User: Which surface of this Marinomonas YraN family protein does the nanobody cover?

Target: MQRKQAQTNDLPLKKTIGNQAEKLAKLFLENENLTFIENNFLCQFGEIDLIFTDSNSIIFVEVRYRSSKSRGSAAESITLSKQRKVSKSAQYWLKKQQLELSPIRFDAILFDGEVSINNLNWIKAIF

Starting nanobody: DVQLQASGGGSVQAGGSLRLSCVASQNISGVNLLGWYRQVPGSQRERVALILGGLRLYAGSVEGRFTISRDNAKNSIYLQMNNLKPEDSAVYYCRAYFGQDYWGQGTQVTVSS

In silico complex, binder last:
């Protein structure tokens, strides 16, 4: 009698991988001397995955994941439509803080393949 | 819950100085969003100064005159206000973000010409 019948994986795999990607991105950026402010900011225009500062700017970070077997790289998944939503969400966050004139930057943390440091690409000022 | 106690307000003549203090009931050393806001009756609460991670950000009307600082050992946030103007008269509120916003009770600053 086989007792090794694995339960089908009924974890929401995409959600679990997404959570892992954001956690690793946060730790990576903290080790790069950025200061974490907030995660998963949600508003009527969309959401911002991570918000950091460095010594000069407020940095809005998009975290993306693509399997190495997916079509194209993770960088190709950031469409003009997504860029507009992220920009509007960032302006909404800045308005709430009354920081509309502050220096800002939009970065991406992209994982091509497994969610690991080796597959992590940090692209500064992606738009 | 986090409690913030603001103090140091008062009356002063234009050109004078005041230092506001805000003491938190919990350790602020890990808090990366701290600030001072002000409000005159009938107006929206206005950001005066903000510590945001490694940044210190000021409203244009106070830049060069006001300095925000923190002392983590005393769980305190400060606002040094120099060269005060009648337009600086307001109730000043401190802010700290511990996963959600907490506000002090306010301290009145009155600047006479």
């Amino acid at each position: 009698m086989q007792r090794k019948q694995a339960q089908t994986n009924d974890l929401p795999l995409k959600k679990t991988i997404g959570n892992q990607a954001e956690k690793l991105a946060k730790l990576f950026l903290e080790n790069e001397n950025l200061t974490f402010i907030e995660n998963n900011f949600l508003c009527q225009f969309g959401e911002i995955d991570l918000i950091f500062t460095d010594s000069n700017s407020i940095i809005f970070v998009e975290v993306r994941y693509r399997s190495s077997k997916s079509r194209g790289s993770a960088a190709e998944s950031i469409t003009l439509s997504k860029q507009r939503k992220v920009s509007k969400s960032a302006q909404y966050w800045l308005k709430k803080q009354q920081l509309e004139l502050s220096p800002i930057r939009f970065d991406a943390i992209l994982f091509d393949g497994e969610v690991s440091i080796n597959n992590l690409n940090w692209i500064k000022a992606i738009f | 819950d986090v409690q913030l106690q603001a103090s140091g307000g008062g009356s002063v003549q234009a050109g004078g100085s005041l230092r506001l203090s805000c003491v938190a009931s919990q350790n602020i050393s890990g808090v990366n969003l701290l600030g001072w806001y002000r409000q005159v009756p009938g107006s929206q609460r206005e950001r005066v100064a903000l510590i945001l991670g490694g940044l210190r950000l000021y409203a244009g009307s106070v830049e060069g005159r006001f300095t925000i600082s923190r002392d983590n050992a005393k769980n305190s946030i400060y606002l040094q206000m120099n060269n005060l103007k009648p337009e600086d008269s307001a109730v000043y509120y401190c802010r700290a973000y511990f996963g959600q916003d907490y506000w002090g009770q306010g301290t009145q600053v009155t600047v006479s010409s």

Expert: It covers a patch of strands carrying the target's Thr35, Phe36, Ile37, Thr53 and Ile58, the loop from Ser55 to Ser57, and a helix bearing Trp93 and Gln97 that runs into Gln98 and Leu99. Numbering is sequential along each chain, with no antibody scheme. All structures and binding effects here are predictions, as none of these nanobodies has been made or assayed. Each variant is compared with the template, meaning the best design so far.

User: What does L52F do in CDR2?

Expert: It gives a predicted loss. The binder's Leu52 nestles against the target's Ile37, Thr53, Ile58 and Trp93, whereas the phenylalanine variant cannot be placed reliably. A rigid ring may fit this largely hydrophobic patch poorly.

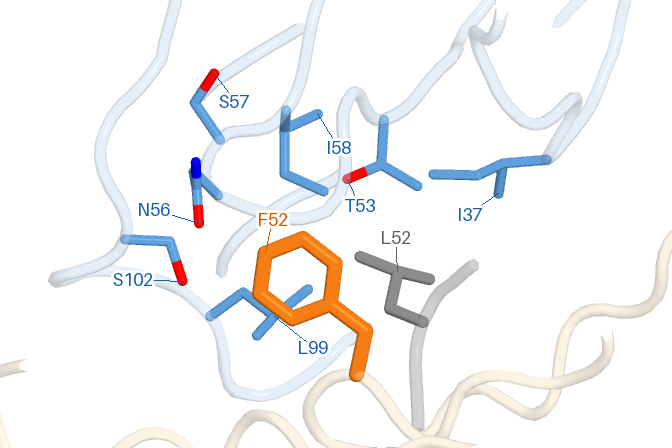
L52F, with the old side chain gray, the new one orange and target residues, including Ile37, Thr53 and Ile58, blue. Only one of the repeated predictions is pictured each time, with dashes for its possible hydrogen bonds; the description keeps to bonds found in a majority of the models.

User: And G53P, next door?

Expert: G53P underperforms in silico. The binder's Gly53 grazes the target's Thr35, Ile37 and Thr53, and proline leaves the binding mode uncertain. The loop may need glycine's small size or backbone freedom.

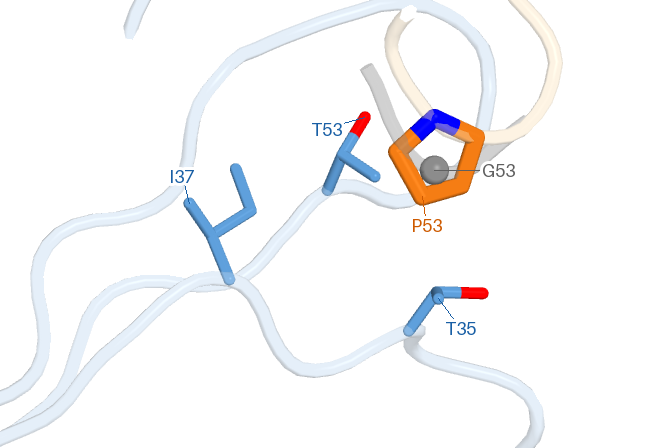
G53P beside the target's Thr35, Ile37 and Thr53.

User: How does R95Q fare in CDR3?

Expert: The result is a predicted loss. The binder's Arg95 hydrogen-bonds to the target's Gln97. Glutamine might be too short to do likewise, though no dependable complex emerges to show it.

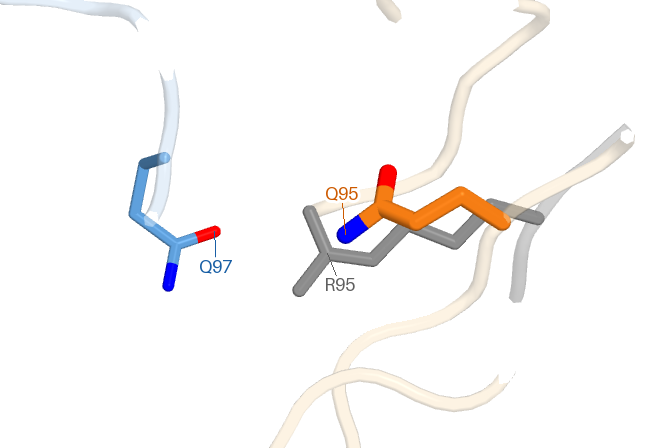
R95Q with the target's Gln97.

User: What about G53S?

Expert: It underperforms in silico. Glycine's light contacts give way to an uncertain placement, suggesting that even a small side chain crowds the target or alters the turn.

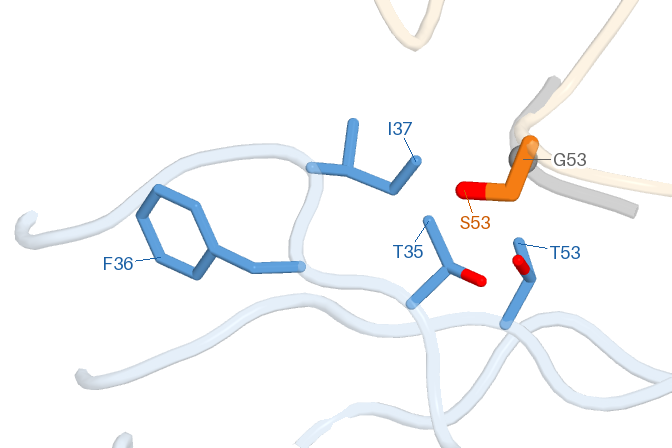
G53S laid onto the template's pose, near the target's Thr35, Phe36, Ile37 and Thr53.

User: And G53V?

Expert: Valine also brings a predicted loss, with no trustworthy arrangement on the target. Since cyclic, polar and branched replacements all fall behind, having a side chain here at all may be the difficulty.

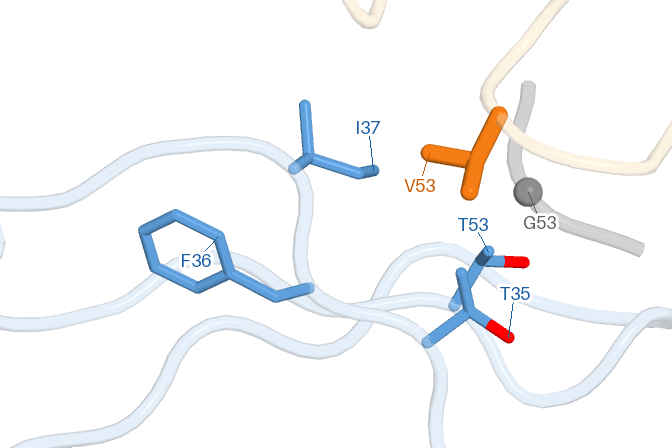
G53V beside the target's Thr35, Phe36, Ile37 and Thr53.

User: What happens with L52Y?

Expert: This variant underperforms in silico, so the starting design remains the template. No convincing complex replaces leucine's hydrophobic packing. Tyrosine presumably shares phenylalanine's shape problem and adds a hydroxyl that is costly to bury.

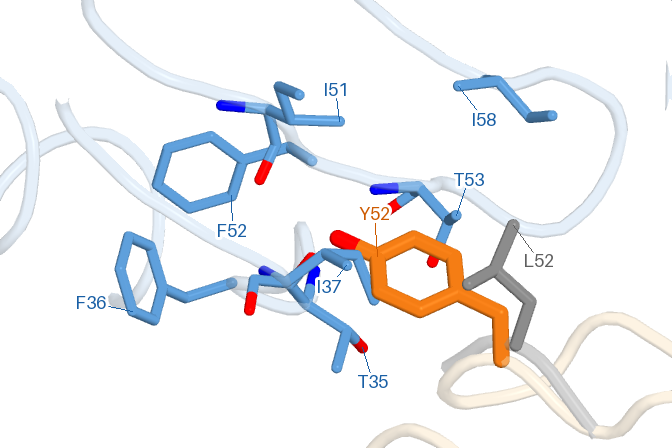
L52Y laid onto the template's pose, with target residues including Ile37, Thr53 and Ile58.

User: How about G54K in CDR2?

Expert: G54K gives a predicted gain and joins the template. The binder's Gly54 brushes the target's Thr35 and Thr53, and lysine extends that faint contact to Asn33 and Asp54. Attraction to the target's negative Asp54 could help, but no salt bridge appears.

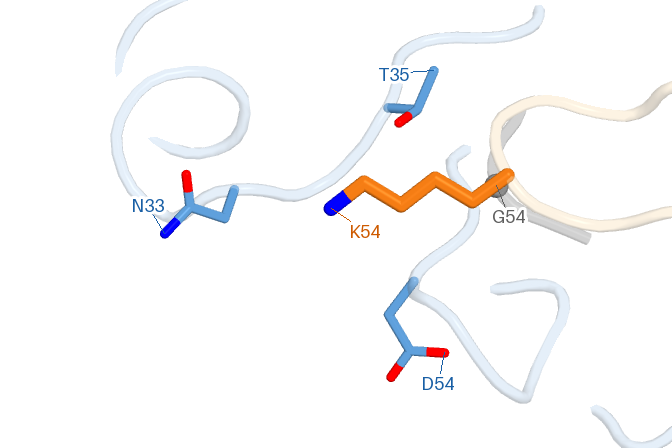
G54K near the target's Asn33, Thr35 and Asp54.

User: What does L55Q do?

Expert: It outperforms the template in silico and is carried forward. The binder's Leu55, in CDR2, rests on the target's Thr53, Ser55 and Asn56. Glutamine still lies against the latter two and hydrogen-bonds to the target's Thr53 and the backbone of its Asp54, so an amide probably suits this polar loop better.

Elsewhere, the target's Lys96 gains a salt bridge with the binder's Asp101 but also comes near the like-charged binder Arg95, while the binder's Arg47 loses its packing against the target's Leu99. These shifts may also affect the outcome.

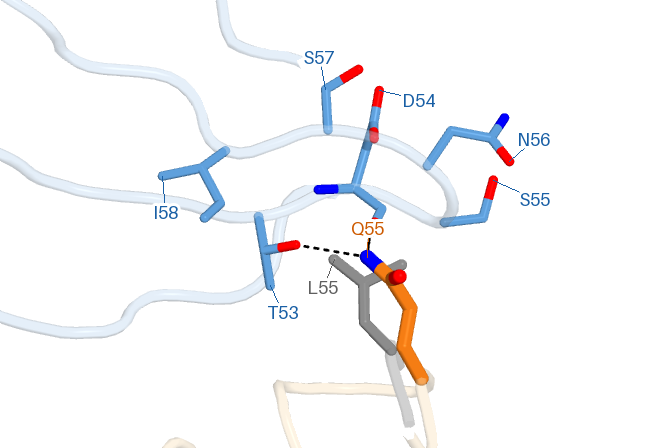
L55Q against the target's stretch from Thr53 to Ile58.

User: And G30N in CDR1?

Expert: A predicted gain makes this variant the new template. Neither glycine nor asparagine keeps a consistent contact with the target, so the contacts do not explain it.

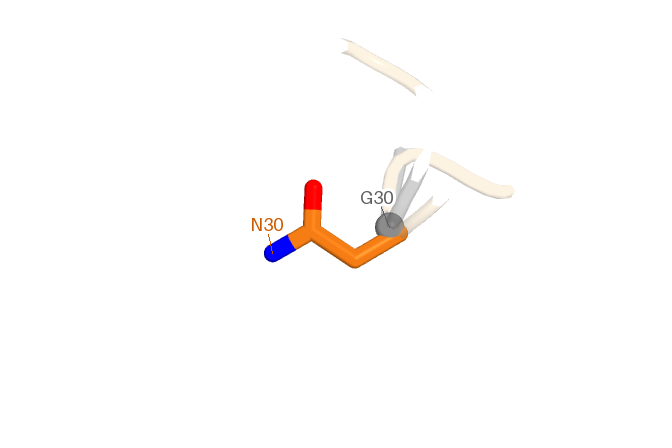
G30N, with no target residue close enough to draw.

User: What comes of G99I in CDR3?

Expert: A large predicted loss. The binder's Gly99 skims the target's Glu38, and isoleucine adds only a glancing contact with Asn39. That hardly accounts for the drop; perhaps a branched side chain disturbs the loop's shape.

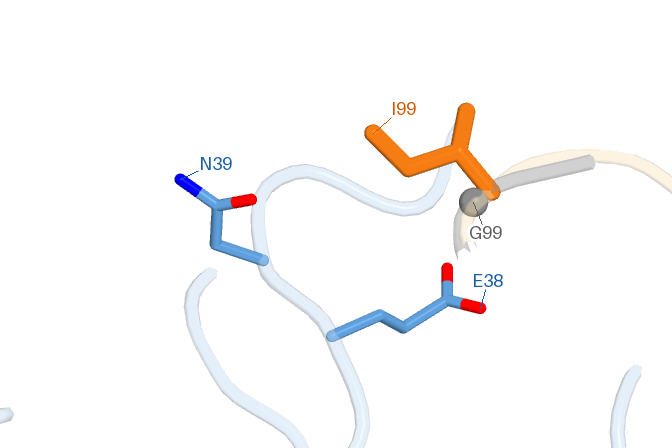
G99I near the target's Glu38 and Asn39.

User: How does Y97Q compare?

Expert: It underperforms by a wide margin in silico. The binder's Tyr97, in CDR3, hydrogen-bonds to the target's Glu38 and leans against both Glu38 and the target's Gln97. The variant has no reliable docking position, plausibly because glutamine lacks tyrosine's reach and flat surface.

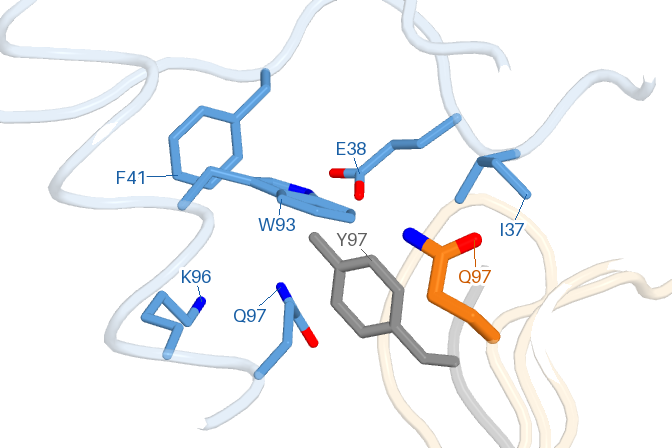
Y97Q amid target residues including Glu38, Trp93 and Gln97.

User: And Y97W?

Expert: Here too the predicted loss is large and the complex ill defined. Tryptophan is aromatic but bulkier and without the hydroxyl, which suggests that the site favors tyrosine's particular combination of shape and hydrogen bonding.

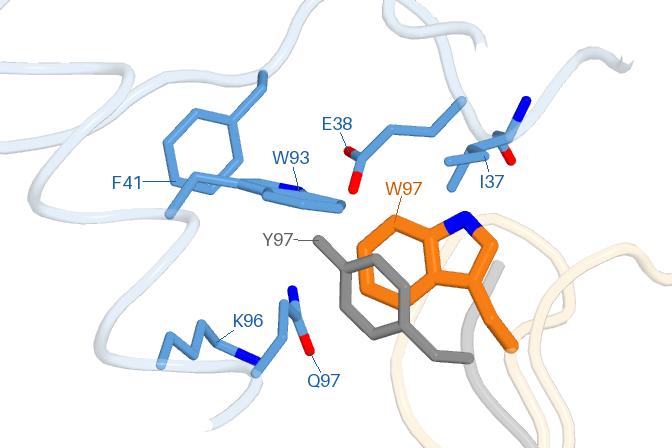
Y97W laid onto the template's pose, with target residues including Glu38, Trp93 and Gln97.

User: What about L33P in CDR1?

Expert: L33P underperforms heavily in silico. The binder's Leu33 sits against the target's Ile37, Trp93 and Gln97, while proline only just reaches Ile37 and Gln97. The binder's Asn32 also loses its packing with the target's Thr35 and its hydrogen bond to the Phe36 backbone, so proline probably distorts the loop. The binder's Arg95 no longer lies close to the target's Lys96, but any relief of repulsion appears insufficient.

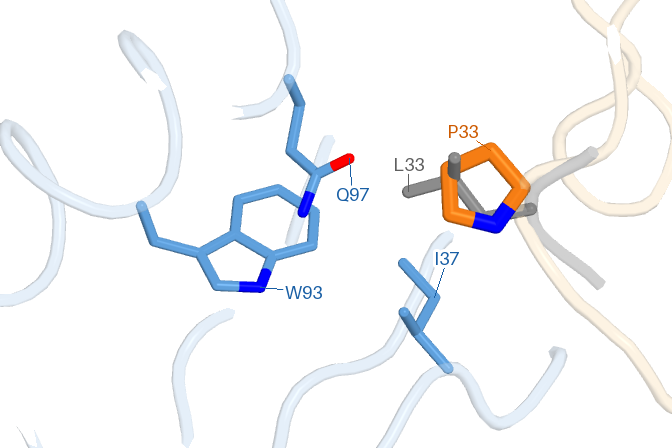
L33P facing the target's Ile37, Trp93 and Gln97.

User: What does F98D do in CDR3?

Expert: It yields a predicted gain and enters the template. The binder's Phe98 lies against the target's Phe36, whereas aspartate merely brushes Ile37 and Glu38. The contacts offer no clear reason, though a small polar residue may suit the loop better than a large hydrophobic ring.

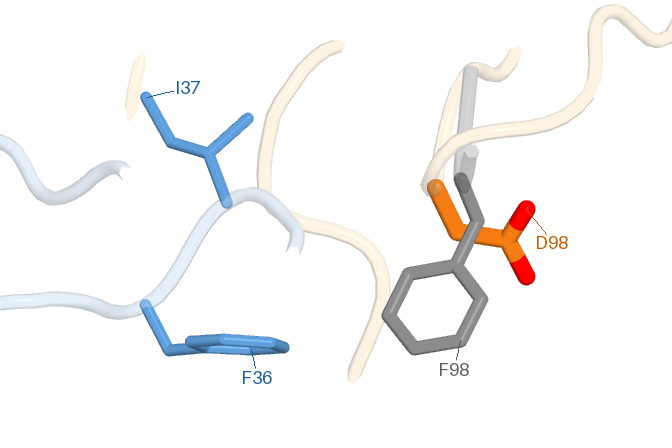
F98D beside the target's Phe36 and Ile37.

User: And D98T?

Expert: The prediction is essentially unchanged, and the template keeps aspartate. Threonine makes the same faint contacts with the target's Ile37 and Glu38, so negative charge seems unnecessary here.

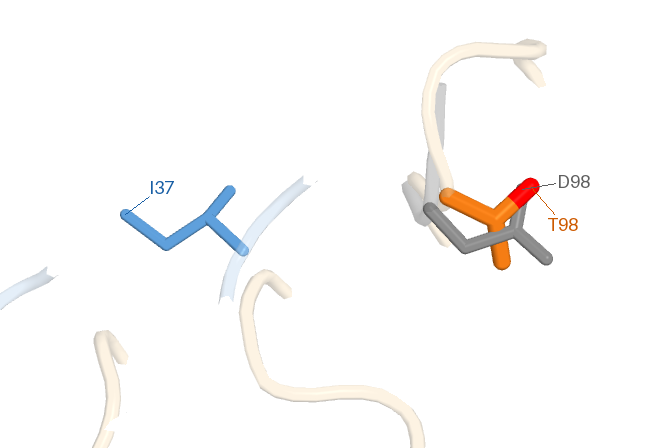
D98T near the target's Ile37.

User: How does L52H fare?

Expert: It brings a large predicted loss. The template's Leu52 fits against the target's Ile37, Thr53 and Ile58, and with histidine the nanobody finds no well-supported placement. All three rings tried here fall behind, and histidine's polarity may be a further mismatch.

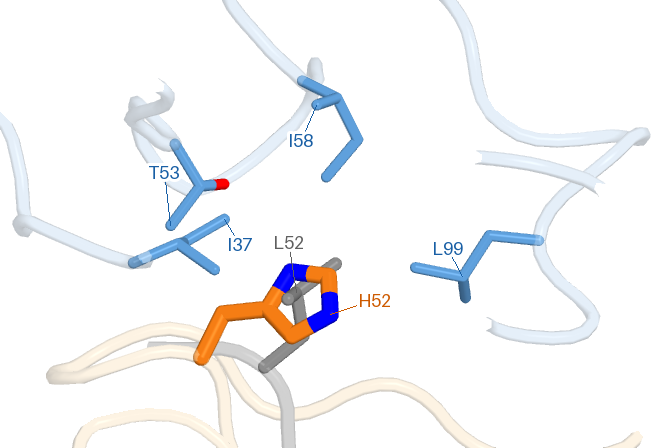
L52H among the target's Ile37, Thr53, Ile58 and Leu99.

User: What about R95A?

Expert: R95A underperforms in silico. The binder's Arg95 hydrogen-bonds to the target's Gln97 despite the nearby positive Lys96. Alanine holds no lasting contact, although the binder's Tyr97 gains packing against the target's Trp93. Taken with R95Q, this suggests that arginine's long reach to a hydrogen-bond partner outweighs the repulsion.

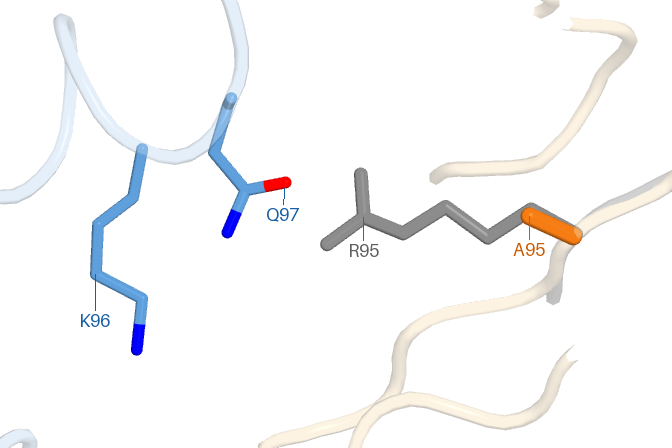
R95A with the target's Lys96 and Gln97.

User: Which design comes out best, and what does this target want?

Expert: The best is G30N/G54K/L55Q/F98D, with a large predicted gain over the start and a confidently modelled interface.

Its sequence: DVQLQASGGGSVQAGGSLRLSCVASQNISNVNLLGWYRQVPGSQRERVALILGKQRLYAGSVEGRFTISRDNAKNSIYLQMNNLKPEDSAVYYCRAYDGQDYWGQGTQVTVSS

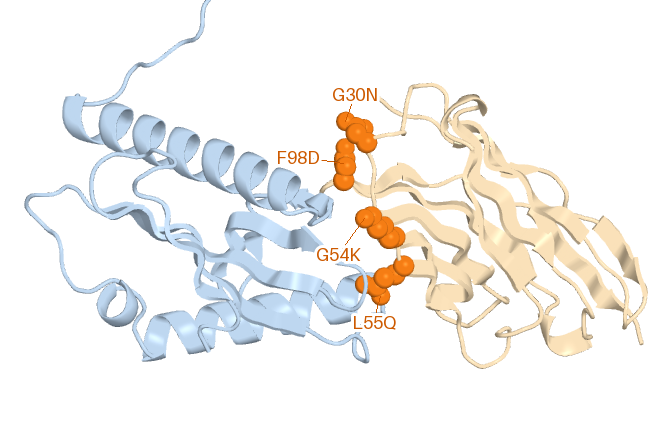
The whole final complex, with the target pale blue, the binder pale orange and side chains that differ from the start as orange spheres.

The predictions favor an aliphatic center, with the binder's Leu33 and Leu52 around the target's Ile37, ringed by polar partners. On one side, the binder's Gln55 hydrogen-bonds to the target's Thr53 and Asp54 backbone, and the binder's Asn32 to the target's Phe36 backbone. In CDR3, Tyr97, Arg95 and Asp101 pair with the target's Glu38, Gln97 and Lys96, respectively. The binder's Arg45 and Arg47 backbones hold the target's Gln98, and its Leu50 covers the target's Leu99, though no variant probes these three, Asn32 or Asp101.

At the binder's periphery, the predictions prefer lysine at 54, asparagine at 30 and a small polar residue at 98. They disfavor rings at 52, proline at 33, shorter side chains at 95, glutamine or tryptophan at 97, and the replacements tried for Gly53 and Gly99.